# Mutating an antibody Fv against Cas2

The target was the CRISPR-associated endoribonuclease Cas2 from Aquificota.

Target sequence: MAMKNWVIVYDISDNKNRLKVARILKTAGFHIQRSTFYITDMGKNQVEKLVDRLRPYLNEKTDRFFVYPVEDMEVAEGYFIKPWDIFVI

Starting Fv, numbered sequentially along each chain: VH: EVQLVESGGGLVQPGGSLRLSCAASGFTIGDDEMHWVRQAPGKGLEWLGEIFADENYTDYADSVKGRFTISADTSKNTAYLQMNSLRAEDTAVYYCARLIIFDFDESFSYWGQGTLVTVSS VL: DIQMTQSPSSLSASVGDRVTITCRASQDVYNALAWYQQKPGKAPKLLIYSADTLQSGVPSRFSGSGSGTDFTLTISSLQPEDFATYYCQQDGSYTFTFGQGTKVEIK

In silico complex, binder last:
Amino acid sequence: MAMKNWVIVYDISDNKNRLKVARILKTAGFHIQRSTFYITDMGKNQVEKLVDRLRPYLNEKTDRFFVYPVEDMEVAEGYFIKPWDIFVI
Amino acid sequence: EVQLVESGGGLVQPGGSLRLSCAASGFTIGDDEMHWVRQAPGKGLEWLGEIFADENYTDYADSVKGRFTISADTSKNTAYLQMNSLRAEDTAVYYCARLIIFDFDESFSYWGQGTLVTVSS
Amino acid sequence: DIQMTQSPSSLSASVGDRVTITCRASQDVYNALAWYQQKPGKAPKLLIYSADTLQSGVPSRFSGSGSGTDFTLTISSLQPEDFATYYCQQDGSYTFTFGQGTKVEIK
Repeated sequence: MAMKNWVIVYDISDNKNRLKVARILKTAGFHIQRSTFYITDMGKNQVEKLVDRLRPYLNEKTDRFFVYPVEDMEVAEGYFIKPWDIFVI
Repeated sequence: EVQLVESGGGLVQPGGSLRLSCAASGFTIGDDEMHWVRQAPGKGLEWLGEIFADENYTDYADSVKGRFTISADTSKNTAYLQMNSLRAEDTAVYYCARLIIFDFDESFSYWGQGTLVTVSS
Repeated sequence: DIQMTQSPSSLSASVGDRVTITCRASQDVYNALAWYQQKPGKAPKLLIYSADTLQSGVPSRFSGSGSGTDFTLTISSLQPEDFATYYCQQDGSYTFTFGQGTKVEIK
């Protein structure tokens, strides 16, 4: 099972659910933009377990939640407010 | 190394008010949600509410909504429970807690030792 | 709000017994279910989170199972220090809800 990097992007309409999701995701990755997390070095099974834990906070009728496998991520262009504490090497 | 210490409990008359404090150490309260839970003598645990301190977002159980207010002072790393219009049924041990149910590397549930509030004439 | 119903409310058992406590949620909470142990005069202690994951430092005789609405805490061989009250707790809604508790007493 290969380790990968992941980007999680979401749009959760309920304020409390959005905060809960962000709290859990902060334990697994970096909060790089609004409703966007970058997770490094994680297997697909681990990501699936993480997503299962988030399901109670996701409303299939109103929310969007997507997990994308990605390569190593770095900022090519950056404007305005810099991301916090991401890409610590 | 995570510690939560409640204070401010005591005897209060019905209709009175009391403010409880929860001093946190070993983590920053803005980084986690903080909860208040009470337990009446001989009874079970009752969740009262929570605060997301960085977002200044609170939520409450129906039983205390409108009477209790949760707040935080991040400069003191302390959460507060303001209790107004107290009733005899509010007599309980009050805990503050960090109820993180999931953490990818480890999961933690930290509770204070509790502070007793007695509402009696 | 989600109602959490524990069964039994109390039980008596001997050291070495296998003990099973159940918790039913009034709606689907997926795996967002925790088990706590509380001894008299003490704050609750987390045993199990995410339905079946053992908290660090908790003895392996404790186990959790279930998903959705029906959950079970099992103690495979009861020890003297396990006489306590056990609570289930869900985080599958806006509010948290505890079960009413199950008191495990010495026979």

All structures and binding effects described here were predicted by computation, and none was measured.

## Variant 1: VH Glu50→Asp + VH Ile101→Met + VH Asp103→Glu

VH Glu50 formed salt bridges with Cas2 Lys16 and Lys20, VH Asp103 rested against Cas2 Thr27, and VH Ile101 had no consistent partner.

Predicted affinity stayed about the same, and the starting Fv remained the working design. The variant could not be placed reliably on the target, so contacts could not explain the result.

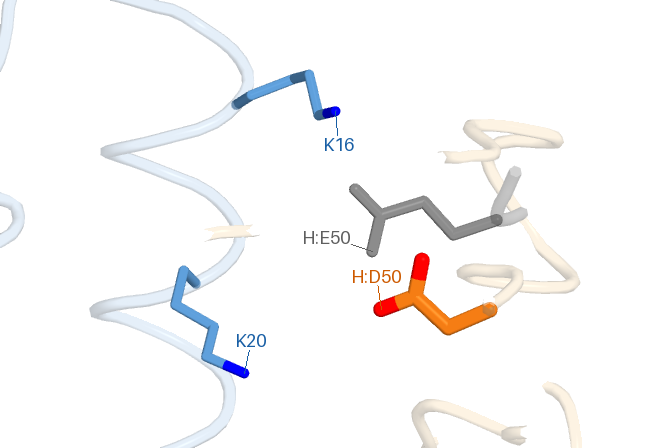
VH Glu50→Asp beside Cas2 Lys16 and Lys20, with the old side chain gray, the new one orange and target residues blue. Throughout, dashed lines are the polar contacts of just the one model drawn; only those that persist from model to model count as bonds in the text.

## Variant 2: VH Phe52→Met + VL Gly92→Phe + VL Tyr94→Lys

VH Phe52 lay across Cas2 Leu19, Lys20 and Arg23. VL Gly92 grazed Cas2 Pro56, and VL Tyr94 made a backbone hydrogen bond with Cas2 Lys16.

The predicted effect was negative, and the mutations were dropped. No trustworthy binding geometry emerged. The new lysine may have been repelled by Cas2 Lys16, but its effect was not isolated.

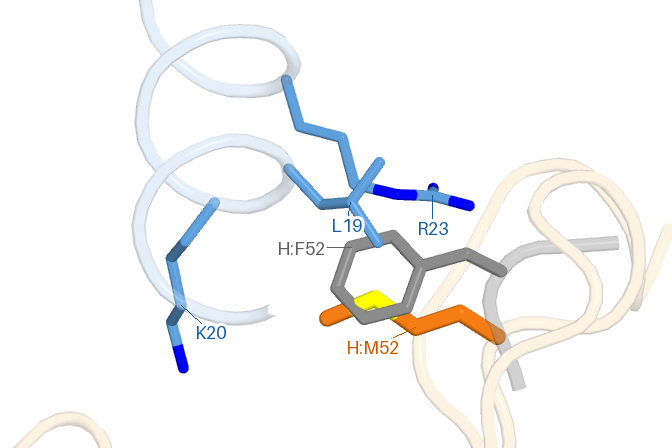
VH Phe52→Met with Cas2 Leu19, Lys20 and Arg23.

## Variant 3: VH Asp105→Gln + VH Glu106→Pro + VL Tyr94→Glu

VH Asp105 and Glu106, both in CDR-H3, made no lasting contact with the target. VL Tyr94, in CDR-L3, had its backbone hydrogen bond with Cas2 Lys16.

Predicted affinity rose sharply, and this became the working design. VH Gln105 now met Cas2 Arg53, VH Pro106 sat against Cas2 Ile24, and the unchanged VH Ile101 reached Cas2 Arg23 and Ile24. VL Glu94 kept the backbone bond, although it lay near the like charge of Cas2 Asp14. Replacing two unpaired acids, one with a rigid nonpolar ring, may have let CDR-H3 settle onto the target helix, but no single mutation could be credited.

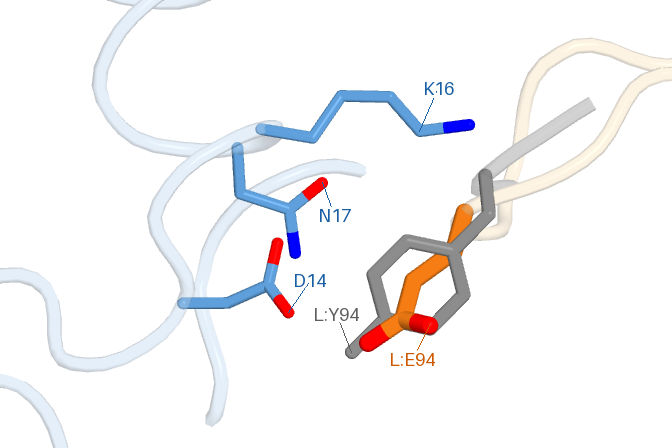
VL Tyr94→Glu with Cas2 Asp14, Lys16 and Asn17.

## Variant 4: VH Gly30→Asn + VH Phe104→Val + VL Glu94→Tyr

VH Phe104 nestled among Cas2 Ala28, Gln46, Lys49, Leu50 and Arg53. VH Gly30 brushed Cas2 Arg23, and VL Glu94 held the backbone bond with Cas2 Lys16.

The modelled interaction became much weaker, so the working design stood. The variant's placement was uncertain. Valine was plausibly too short to fill the phenylalanine's site, and the reversion at VL 94 also removed an acid near the target's lysines.

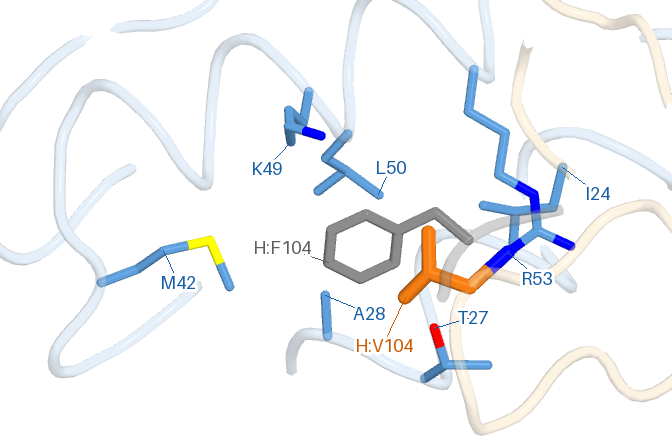
VH Phe104→Val among Cas2 residues including Ala28, Met42, Leu50 and Arg53.

## Variant 5: VH Gly30→Gln + VH Asp59→Asn + VH Phe104→Glu

VH Asp59 formed a salt bridge with Cas2 Lys16. VH Gly30 lay at the edge of Cas2 Arg23, and VH Phe104 occupied the site around Cas2 Ala28 and Leu50.

Predicted affinity fell steeply, and nothing was kept. Without a dependable model of the complex, two explanations seemed reasonable: a charge had entered a largely nonpolar site, and Cas2 Lys16 had lost an acidic partner.

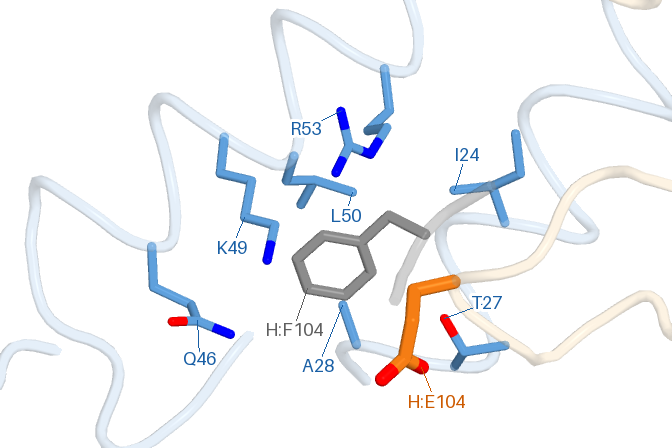
VH Phe104→Glu, laid onto the earlier design's pose, with Cas2 residues including Ala28, Lys49, Leu50 and Arg53.

## Variant 6: VH Asp32→Asn + VH Phe52→Tyr + VL Asn31→Asp

VH Phe52 leaned on Cas2 Leu19 and Arg23. The other contacts were marginal: VH Asp32 with Cas2 Arg23, and VL Asn31 with Cas2 Asp52 and Arg53.

The predicted effect was roughly neutral, leaving the working design in place. VH Tyr52 kept only Cas2 Arg23, while the other two new residues made little or no contact. VH Glu33 switched its salt bridge from Cas2 Lys20 to Arg23, and VH Glu55 gained one with Cas2 Lys26, so gains may have offset losses.

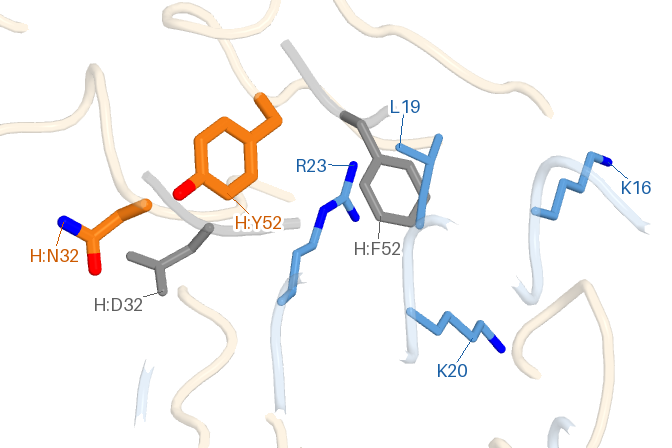
VH Phe52→Tyr + VH Asp32→Asn with Cas2 Lys16, Leu19, Lys20 and Arg23.

## Variant 7: VH Tyr57→Leu + VH Phe104→Leu + VL Ser50→Ala

VH Tyr57 covered Cas2 Asn15, Lys16 and Leu19, and VH Phe104 spanned from Cas2 Ala28 to Arg53. VL Ser50 only skimmed that arginine.

The predicted effect was strongly negative, and the variant was set aside. VH Leu57 reached only Cas2 Lys16, VH Leu104 only Cas2 Leu50, and VL Ala50 had no stable partner. Leucine is nonpolar too, which suggested that the breadth of an aromatic ring mattered at one or both VH positions.

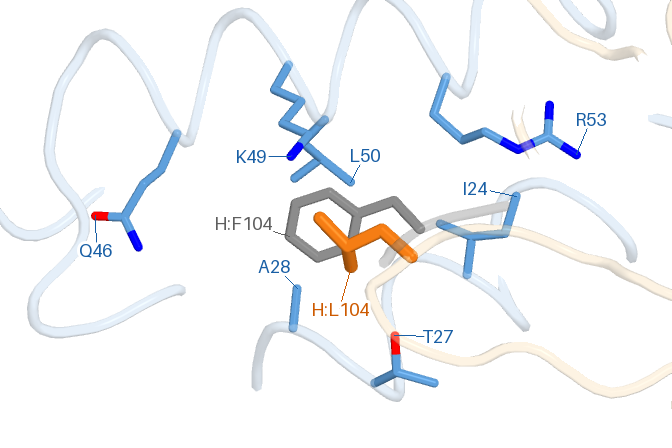
VH Phe104→Leu among Cas2 residues including Ala28, Gln46, Lys49 and Leu50.

## Variant 8: VH Tyr57→Phe + VL Ala32→Phe

VH Tyr57 lay against Cas2 Asn15, Lys16 and Leu19, while the small VL Ala32 in CDR-L1 touched Cas2 Pro56.

The modelled interaction got stronger, and both mutations entered the working design. VH Phe57 retained Cas2 Lys16 and Leu19. VL Phe32 reached Cas2 Arg53 as well as Pro56, and VL Asp91 gained a backbone hydrogen bond with that arginine. The added ring probably supplied useful packing surface, though removing the tyrosine hydroxyl could also have contributed.

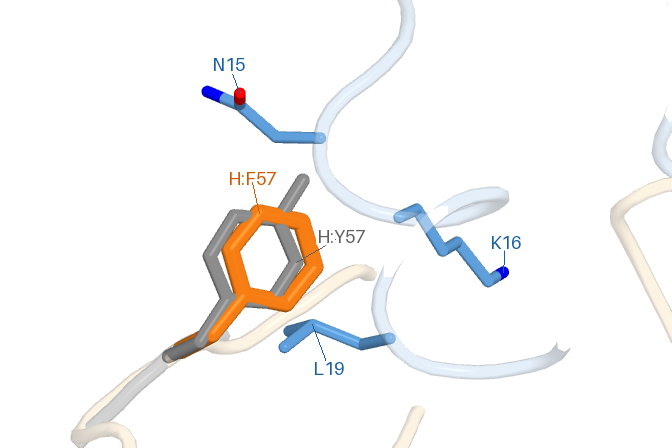
VH Tyr57→Phe with Cas2 Asn15, Lys16 and Leu19.

## Variant 9: VH Asp31→Asn + VH Asp103→Asn

VH Asp31 made a backbone hydrogen bond with Cas2 Arg23, and VH Asp103 by now formed a salt bridge with Cas2 Lys49.

Predicted affinity fell, so both aspartates stayed. VH Asn31 preserved the backbone bond, but VH Asn103 lost its hold on the target. Because asparagine is close to aspartate in size, lost charge was the likely cause, most visibly at VH 103.

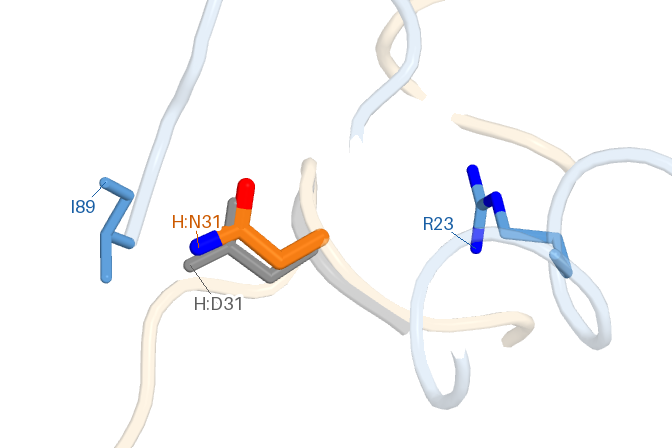
VH Asp31→Asn with Cas2 Arg23 and Ile89.

## Variant 10: VH Asp31→Asn + VH Phe52→Met + VL Asp91→Tyr

VL Asp91 held Cas2 Arg53 through a salt bridge and a backbone hydrogen bond. VH Asp31 had its backbone bond with Cas2 Arg23, and VH Phe52 covered Cas2 Leu19, Lys20 and Arg23.

A large fall in predicted affinity left the working design unchanged. The binding arrangement could not be established. Removing two acids beside target arginines may have weakened electrostatic attraction.

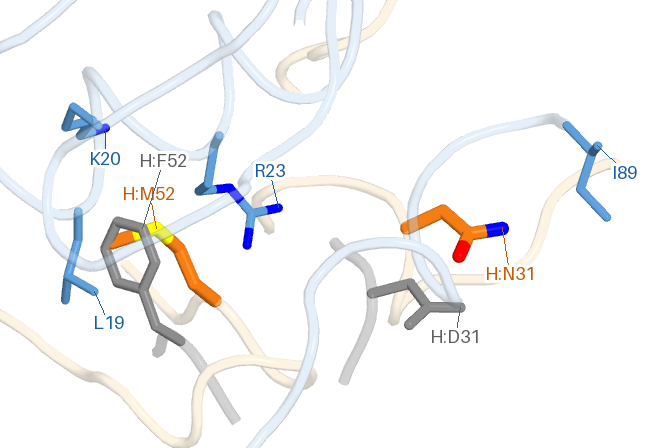
VH Phe52→Met + VH Asp31→Asn with Cas2 Leu19, Lys20, Arg23 and Ile89.

## Variant 11: VH Phe57→Tyr + VH Asp59→Leu + VL Gly92→Leu

VH Phe57 rested on Cas2 Lys16 and Leu19, and VH Asp59 paired with the same lysine. VL Gly92 scarcely reached Cas2 Pro56.

The modelled interaction weakened greatly, and the mutations were discarded. VH Leu59 made no regular contact, and VH Tyr57 kept only Cas2 Leu19. VL Leu92 gained packing against Cas2 Pro56 and Tyr57, but this apparently could not make up for the losses around Cas2 Lys16.

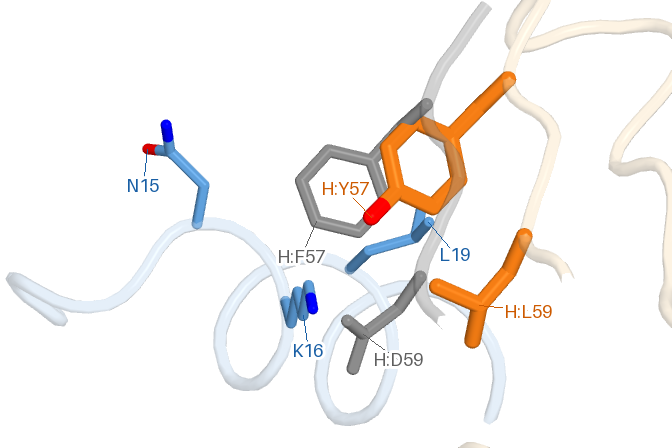
VH Phe57→Tyr + VH Asp59→Leu with Cas2 Asn15, Lys16 and Leu19.

## Variant 12: VH His35→Tyr + VH Asp59→Ser

VH His35 made glancing contact with Cas2 Lys20. VH Asp59 lay against Cas2 Lys16 and paired with its charge.

The effect on predicted binding was large and negative, and neither mutation was kept. VH Tyr35 hydrogen-bonded to Cas2 Lys20, and VH Ser59 to Cas2 Lys16. A neutral hydrogen bond was probably a poor substitute for the salt bridge, consistent with variants 5 and 11, although the bulkier tyrosine may have carried its own cost.

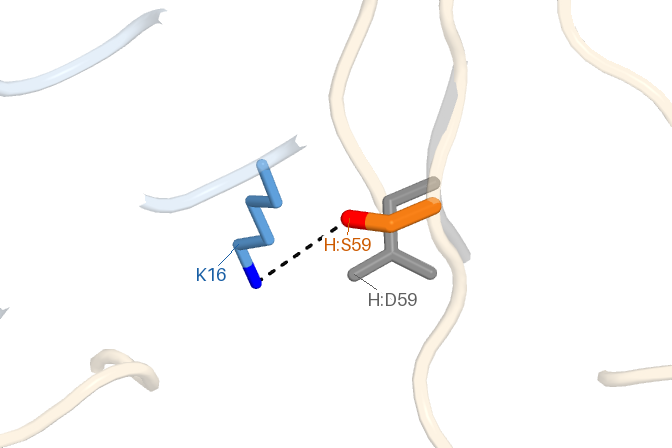
VH Asp59→Ser beside Cas2 Lys16.

## Variant 13: VH Phe52→Met + VL Gly92→Asn + VL Thr95→Pro

VH Phe52 contacted Cas2 Leu19, Lys20 and Arg23. In CDR-L3, VL Gly92 grazed Cas2 Pro56 and VL Thr95 had no settled target contact.

Predicted affinity rose, and all three mutations were carried forward. VH Met52 kept the ring's partners, VL Asn92 pressed against Cas2 Pro56, and VL Pro95 stayed off the target. Elsewhere, VH Phe104 reached Cas2 Met42 and VH Glu55 paired with Cas2 Lys26, while VH Glu50 and VL Asp91 lost their salt bridges to Cas2 Lys16 and Arg53, respectively.

Proline may have steadied CDR-L3 in a useful shape. The same methionine had appeared in variants 2 and 10, so the accompanying mutations probably decided the differing outcomes.

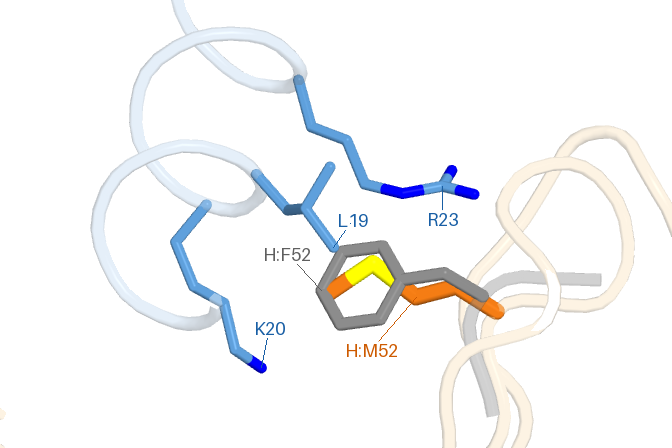
VH Phe52→Met beside Cas2 Leu19, Lys20 and Arg23.

## Variant 14: VH Gly30→Tyr + VL Val29→Ile

VH Gly30 made only faint contact with Cas2 Arg23, and VL Val29 had no regular partner on the target.

The modelled interaction was essentially unchanged, and the working design was retained. Neither new side chain engaged Cas2 consistently, which probably explained the tolerance. A new salt bridge between VH Glu33 and Cas2 Arg23 brought no evident benefit.

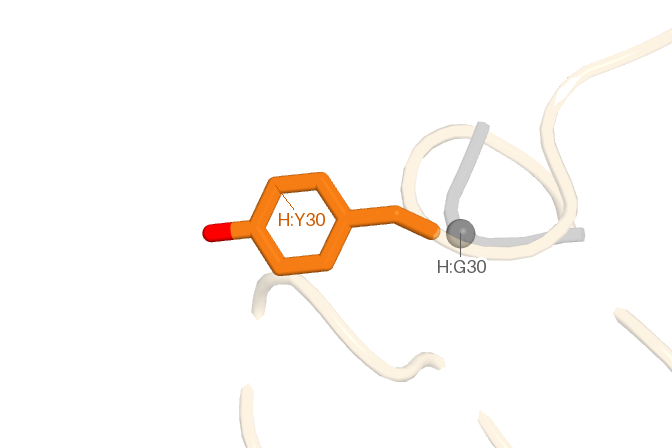
VH Gly30→Tyr, with no Cas2 residue near enough to be drawn.

## Variant 15: VH Asp103→Asn + VL Asp91→Tyr

VH Asp103 formed its salt bridge with Cas2 Lys49, and VL Asp91 made a backbone hydrogen bond with Cas2 Arg53.

The pair had a negative predicted effect and was dropped. VL Tyr91 kept the bond and added packing against the arginine, but VH Asn103 disengaged. VH Phe104 also lost Cas2 Met42, and VH Pro106 lost Cas2 Ile24. Together with variant 9, this pointed to the value of the charge at VH 103, without isolating it.

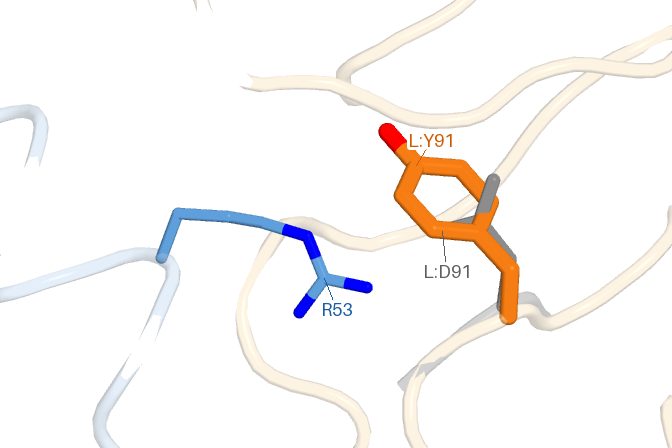
VL Asp91→Tyr beside Cas2 Arg53.

## Variant 16: VH Met52→Arg + VH Pro106→Glu + VL Asn92→Ala

VH Met52 lay along Cas2 Leu19, Lys20 and Arg23. VH Pro106 sat against Cas2 Ile24 and Arg53, and VL Asn92 against Cas2 Pro56.

Predicted affinity fell sharply, and the working design stood. VH Arg52 placed a positive charge near Cas2 Lys20 and Arg23, while VL Ala92 still touched Cas2 Pro56. VH Glu106 formed salt bridges with Cas2 Lys20 and Arg53 and a hydrogen bond with Cas2 Tyr57, but left Cas2 Ile24. Repulsion and lost nonpolar packing may have outweighed the new polar contacts.

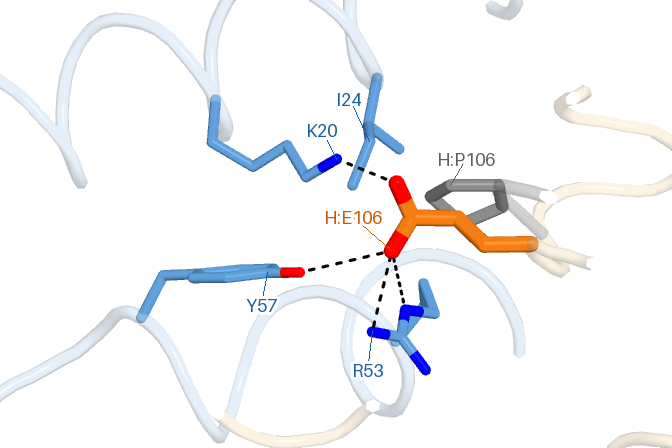
VH Pro106→Glu with Cas2 Lys20, Ile24, Arg53 and Tyr57.

## The resulting design

Variant 13 was the best overall: VH: EVQLVESGGGLVQPGGSLRLSCAASGFTIGDDEMHWVRQAPGKGLEWLGEIMADENFTDYADSVKGRFTISADTSKNTAYLQMNSLRAEDTAVYYCARLIIFDFQPSFSYWGQGTLVTVSS VL: DIQMTQSPSSLSASVGDRVTITCRASQDVYNFLAWYQQKPGKAPKLLIYSADTLQSGVPSRFSGSGSGTDFTLTISSLQPEDFATYYCQQDNSEPFTFGQGTKVEIK

It carried VH Phe52→Met + Tyr57→Phe + Asp105→Gln + Glu106→Pro and VL Ala32→Phe + Gly92→Asn + Tyr94→Glu + Thr95→Pro. Its predicted affinity was far above that of the starting Fv, and its interface was modelled with confidence.

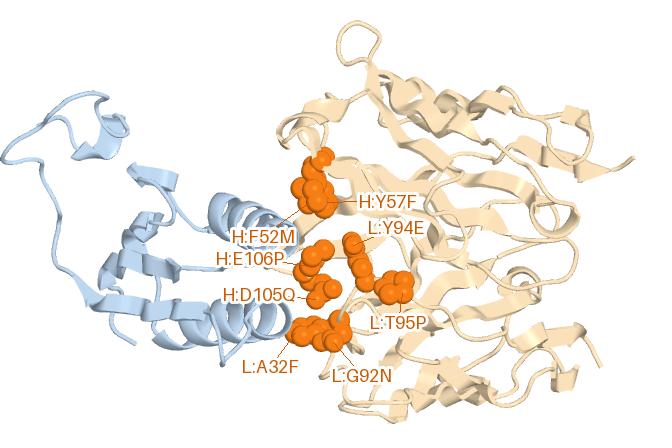
The final complex, with Cas2 pale blue, the Fv pale orange and side chains that differ from the start as orange spheres.

## What Cas2 wants from a binder

The predictions favored acids facing this basic, mostly helical surface. The best-supported pairs were VH Asp59 with Cas2 Lys16 and VH Asp103 with Cas2 Lys49, though mutations always came in groups and each assignment remained an inference. In the final model, VH Glu33, VH Glu50 and VL Glu94 also paired with Cas2 Lys20, VH Asp54 with Cas2 Arg23, and VH Glu55 with Cas2 Lys26.

Between these charges, the models favored uncharged packing. This meant a large aromatic ring at VH 104 against Cas2 Ala28, Met42 and Leu50, and glutamine and proline at VH 105 and 106 by Cas2 Arg53 and Ile24. Methionine or an aromatic residue at VH 52 and phenylalanine at VH 57 suited the helix around Cas2 Leu19, while VL Phe32 and Asn92 covered Cas2 Pro56.

The predictions argued against shrinking or charging VH Phe104, neutralizing VH Asp59 or Asp103, and placing positive charge at VH 52 or VL 94. They also favored keeping the nonpolar contact with Cas2 Ile24 over trading it for extra salt bridges.